Q: The target is the bacterial toxin YoeB: MSVHGNELIYDKDFQKDVHRLPSEIQDKLAELIDILRGDPFAPLLHTKPLSAPLQGIFSFRIMRDWRVGFKFSAQHVIQLLAADRRDKIYKRLLRKL

The starting binder is: MPPEPKSIDDLARQLLREAKTRRARRIVRRAARKLRRSGGRGISRALLIMNLDAIRRLVRRAN

Every structure and outcome here is a computer prediction, not a laboratory measurement.

The first design is E4->D + A54->E. Binder E4, in a loop, sits near the like-charged target D34, while binder A54, in helix 3, has no steady contact. What happens?

A: The pair is expected to help, and this becomes the working design. Binder D4 stays near target D34, but the new E54 rests against target Y10 and hydrogen-bonds to its backbone. Binder R45 gains a salt bridge to target D34, and binder R57 trades contact with target I9 for a hydrogen bond to the L8 backbone. The added polar links probably explain the gain, though neither change is isolated.

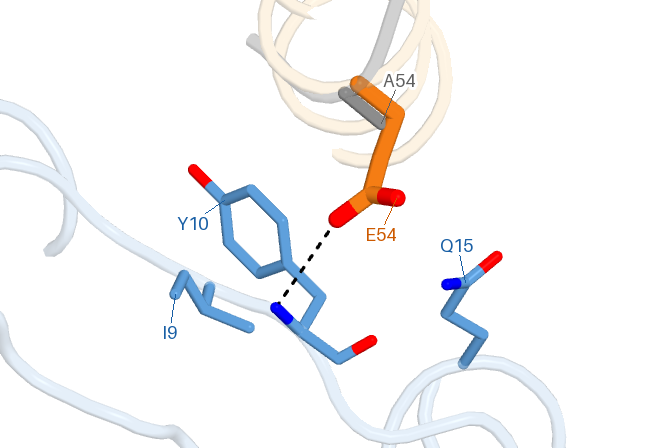
A54->E beside target I9, Y10 and Q15, with the old side chain gray, the new one orange and target residues blue. Here and below, any dashes link polar atoms that lie close in one sampled model; some don't hold up in repeat predictions, and the text doesn't count them.

Q: What about D4->K + D53->F? Binder D4 lies near target D34. Binder D53, in helix 3, touches and hydrogen-bonds to target Y10 and forms a salt bridge with R37.

A: It comes out far behind in the prediction, with no reliable binding pose. Phenylalanine can make neither of aspartate's polar links, a plausible cause, although the lysine may contribute.

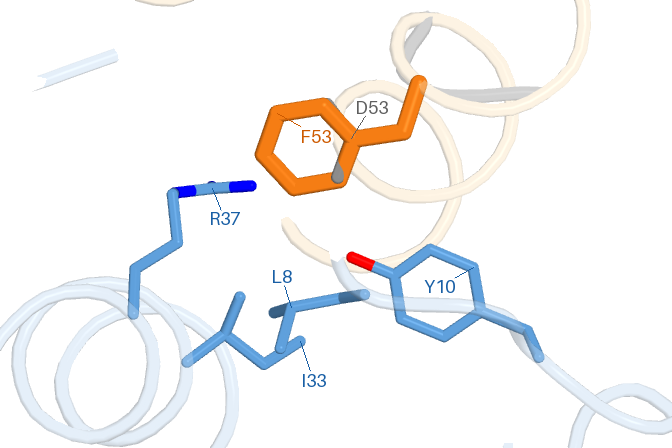
D53->F laid onto the earlier pose, near target Y10 and R37.

Q: And P5->L + A46->L + M50->E + E54->L? Binder P5 has no steady contact. Along helix 3, A46 touches target L29 and A30, M50 lies against target Y10, F14, Q15, V18 and I33, and E54 holds target Y10.

A: These are predicted to destabilize the complex greatly, leaving the binder's placement uncertain. A charge in methionine's largely hydrophobic site is a likely cost, but any of the changes could share the blame.

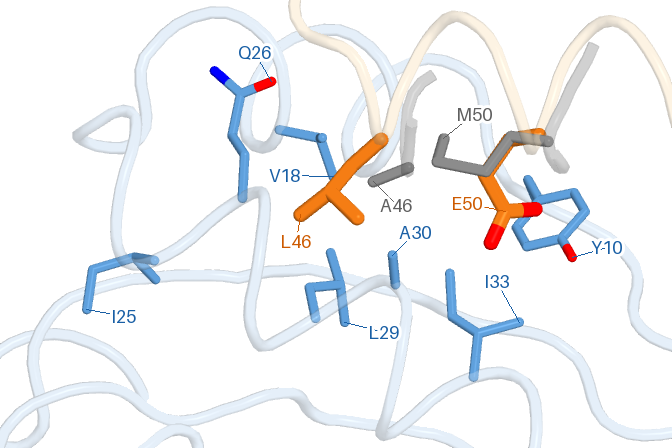
M50->E and A46->L on the earlier pose, among target Y10, V18, L29 and I33.

Q: How does S44->Y + M50->Y fare? Binder S44, in a loop, hydrogen-bonds to target Q26, and binder M50 occupies that hydrophobic site.

A: By the model, it is much less likely to bind, and no clear pose emerges. Rigid, bulky rings may not fit where a small serine and a flexible methionine do.

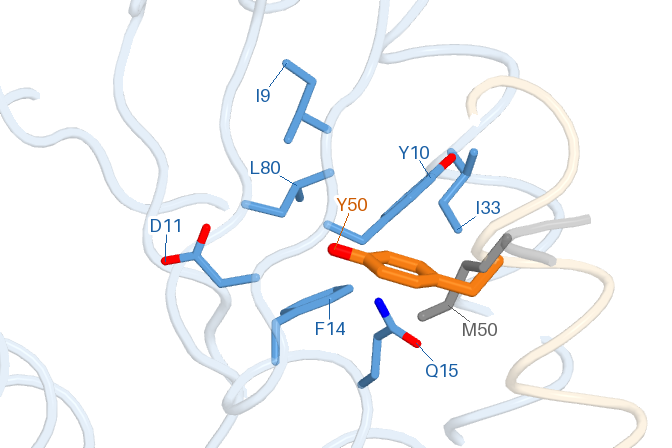
M50->Y on the earlier pose, near target Y10, F14, Q15 and I33.

Q: Take I49->A + R57->E, both in helix 3. Binder I49 touches target A30, while binder R57 pairs with target E7 and bonds to the L8 backbone.

A: Affinity is expected to fall sharply, and the pose is unresolved. Glutamate would probably repel target E7, while alanine offers less surface for packing.

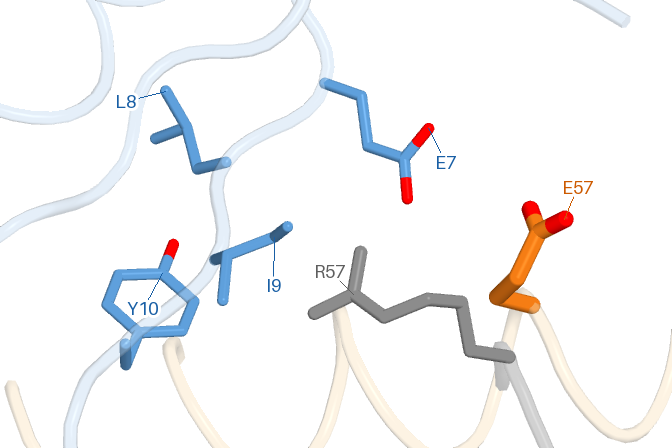
R57->E beside target E7, L8, I9 and Y10.

Q: What of R45->K + D53->Y? Binder R45 touches target A30 and pairs with D34; binder D53 links target Y10 and R37.

A: This is expected to hurt badly, with no dependable pose. Lysine keeps its position's positive charge, so losing the aspartate is the stronger suspect.

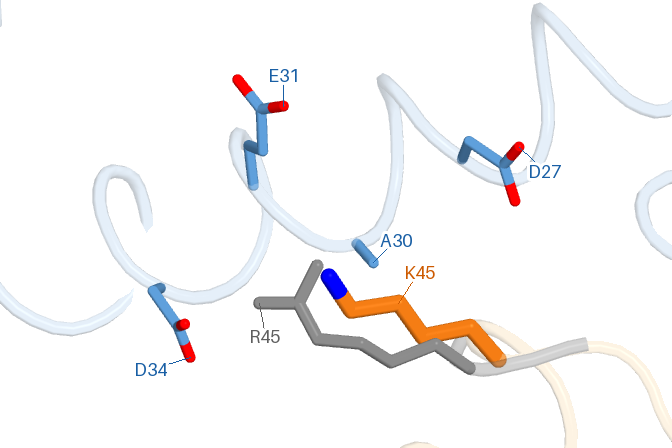
R45->K on the earlier pose, near target A30, E31 and D34.

Q: And M1->L + P2->L? Neither residue, in the binder's opening loop, steadily touches the target.

A: The design comes out behind in the prediction. Neither leucine makes steady contact, binder R57 regains target I9, and binder D4 is no longer near target D34. These contacts do not explain the loss.

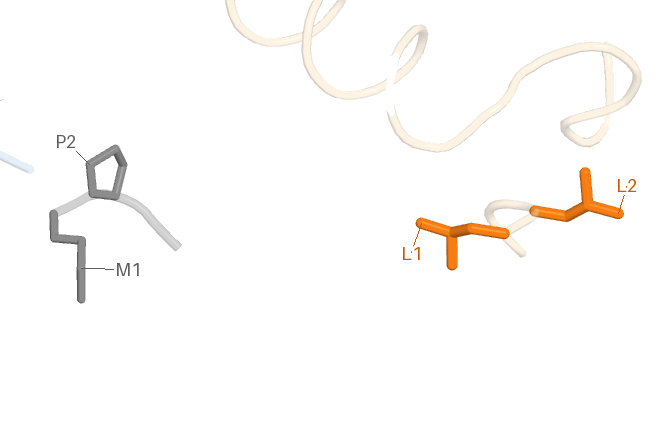
M1->L and P2->L, with the old binder laid onto the new pose and no target residue close enough to draw.

Q: Consider P2->V + I49->R + M50->I + R57->S. Binder P2 has no steady partner, I49 touches target A30, M50 fills the hydrophobic site, and R57 holds target E7 and L8.

A: Together they are expected to reduce affinity greatly. Isoleucine keeps methionine's contacts, but serine loses arginine's. Binder R49 replaces R45 in pairing with target D34, yet sits near the positive target R37. That repulsion and the lost links probably outweigh a new hydrogen bond from binder N51 to target Q15.

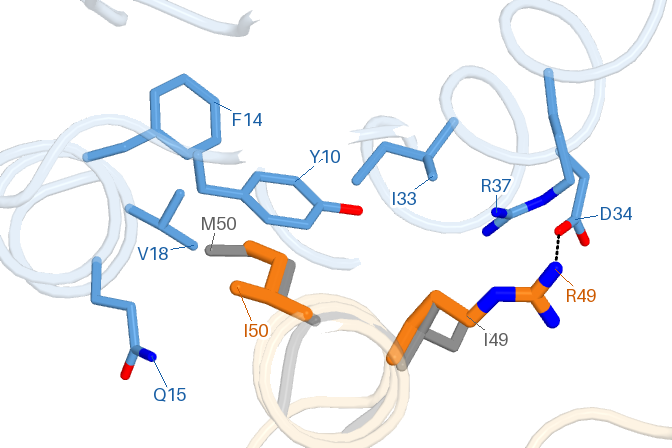
M50->I and I49->R with target Y10, F14, V18, D34 and R37.

Q: How about D4->R + L47->F + I49->R + E54->Q? Binder D4 is near target D34, L47 in helix 3 touches target V18 and H19, I49 meets target A30, and E54 bonds to target Y10.

A: The prediction puts it far behind. Both arginines pair with target D34, but binder R45 loses its contacts and R49 again approaches target R37. Binder F47 has no steady contact, and Q54 bonds to target Q15 instead of the Y10 backbone. The new salt bridges apparently cannot make up for these disruptions.

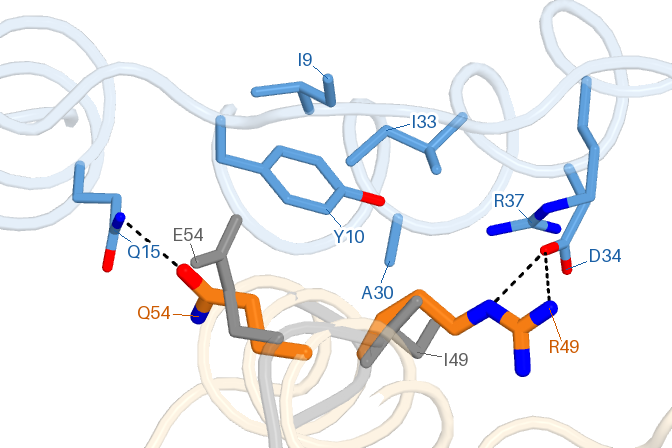
I49->R and E54->Q with target Y10, Q15, D34 and R37.

Q: Next is M1->Y + A46->L + E54->K + R57->Y. Binder M1 has no steady partner, A46 touches target L29 and A30, E54 holds target Y10, and R57 holds target E7 and L8.

A: Binding becomes much less likely, by the model. Binder L46 reaches further, adding target V18, Q26 and I33. However, binder K54 shifts to target Q15, Y57 only grazes target E7, and Y1 finds no partner. Losing the polar links along the target's strand plausibly costs more than the extra packing returns.

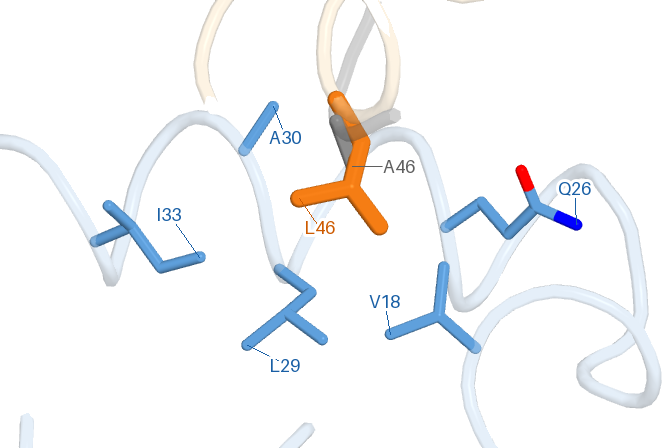
A46->L among target V18, Q26, L29, A30 and I33.

Q: What about G39->Y + L47->I? Binder G39, in helix 2, makes no steady contact, and L47 touches target V18 and H19.

A: The pair is predicted to stabilize the complex, and both changes enter the working design. Binder Y39 lies against target H19 and hydrogen-bonds to it, while binder I47 keeps target H19 but not V18. Binder R57 regains target I9. The tyrosine's new hold may outweigh several losses: binder R45's salt bridge, M50's contact with target I33 and E54's packing against target Y10. Its share cannot be separated from the isoleucine's.

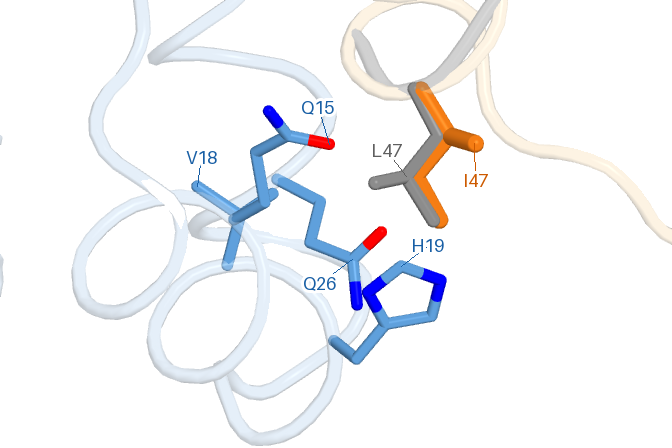
L47->I near target Q15, V18, H19 and Q26.

Q: And A46->G + D53->K? Binder A46 now touches target A30, and D53 still links target Y10 and R37.

A: A large loss of affinity is expected, and the binder finds no convincing placement. Lysine would face the like-charged target R37, and glycine may both remove packing and loosen the helix.

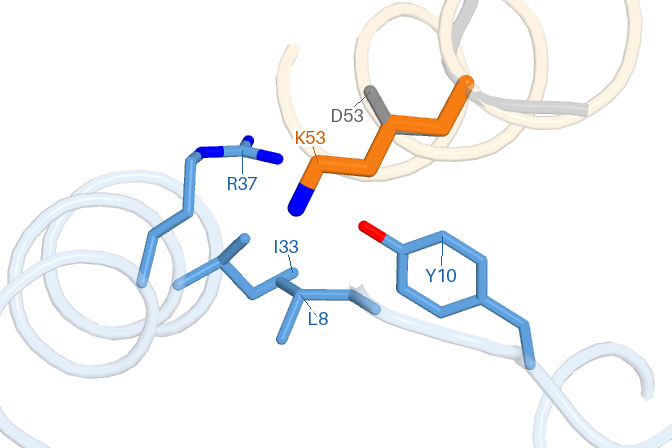
D53->K on the earlier pose, near target Y10 and R37.

Q: How does S44->N + E54->Q do? Binder S44 hydrogen-bonds to target Q26, and E54 currently bonds to target Q15.

A: It is expected to hurt considerably. Binder N44 bonds to both target Q26 and D27, but Q54 only brushes target Y10 and Q15, and binder Y39 loses target H19. Those losses may be why such mild substitutions cost so much.

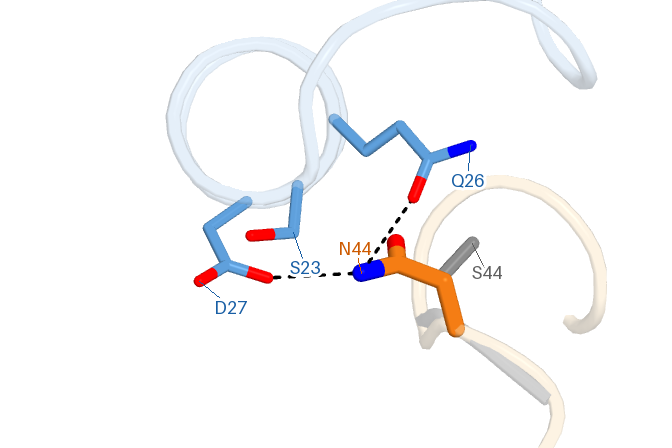
S44->N beside target S23, Q26 and D27.

Q: Take Q14->R + S38->R + R45->P + A46->V. Binder Q14 in helix 1 and S38 in helix 2 have no steady contacts. Binder R45 now only grazes target A30, which binder A46 rests against.

A: This set is expected to enhance affinity and becomes the working design. Binder V46 nestles among target V18, Q26, L29 and A30. Binder R14 has no steady contact, R38 brushes target H19, and P45 skims target D27 and A30. Valine's broader packing is the likeliest benefit, though it is not isolated. Proline is probably tolerated because it sits at the start of helix 3.

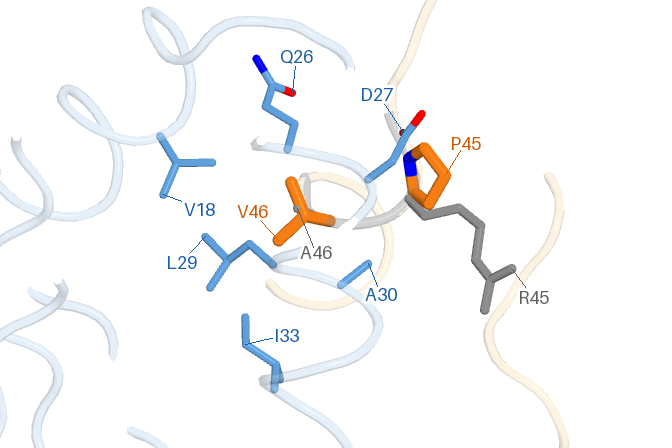
A46->V and R45->P with target V18, Q26, D27, L29 and A30.

Q: What of I47->N + R57->M? Binder I47 touches target H19, while R57 pairs with target E7, bonds to the L8 backbone and touches I9.

A: The changes are predicted to destabilize the complex. Binder N47 makes only glancing contacts, and M57 touches target E7 without the salt bridge or backbone bond. Either loss could account for the result.

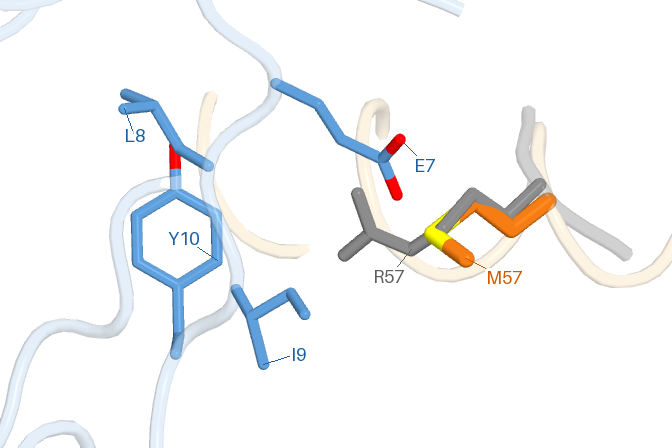
R57->M beside target E7, L8, I9 and Y10.

Q: And D53->F + E54->Y? Both binder residues touch target Y10, and D53 also hydrogen-bonds to it and pairs with target R37.

A: It falls far behind in the prediction, without a trustworthy pose. Aromatic bulk seems a poor substitute for these acidic side chains, consistent with the other designs that replace binder D53.

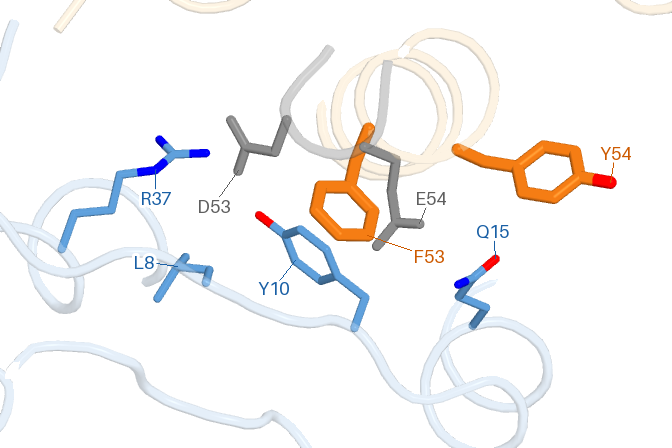
D53->F and E54->Y near target L8, Y10, Q15 and R37.

Q: How about M50->K + E54->Q? Binder M50 lies against target Y10, F14, Q15 and V18, and E54 touches target Y10.

A: The model makes this far less likely to bind and settles on no pose. Burying lysine's charge is probably costly, though the glutamine also appears in other designs that fall far behind.

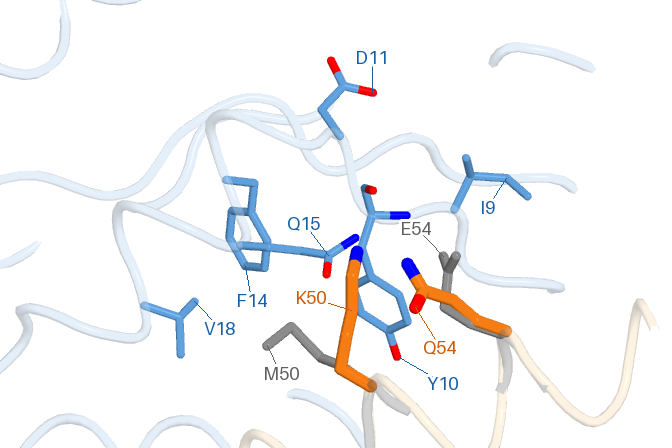
M50->K and E54->Q on the earlier pose, near target Y10, F14, Q15 and V18.

Q: Which design is best overall?

A: The working design, carrying E4->D + Q14->R + S38->R + G39->Y + R45->P + A46->V + L47->I + A54->E. It comes out far ahead of the start, with a confidently predicted interface.

Its sequence is: MPPDPKSIDDLARRLLREAKTRRARRIVRRAARKLRRRYGRGISPVILIMNLDEIRRLVRRAN

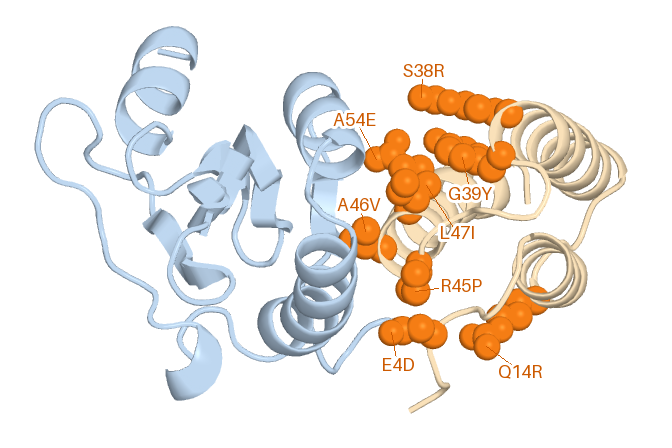
The final complex, with the target pale blue, the binder pale orange and side chains that differ from the start as orange spheres.

Q: What does this target want from a binder?

A: The predictions favor an interface carried by helix 3, with a hydrophobic center. Binder M50 sits against target Y10, F14, Q15 and V18, and a compact V46 against target V18, Q26, L29 and A30. Binder I47 and I49 flank them, touching target H19 and A30 respectively.

Around that center, they favor matched polar partners: binder D53 for target Y10 and R37, binder E54 beside target Y10, and binder R57 for target E7 and the L8 backbone. Outside that helix, binder Y39 and S44 supply hydrogen bonds to target H19 and Q26.

They disfavor a charge or a bulky ring at binder position 50, an aromatic or positive residue at 53, arginine at 49, and replacing E54 or R57. Because every design combines changes, these preferences are inferences, but they suggest that new contacts rarely compensate for disturbing the hydrophobic center or the polar links beside it.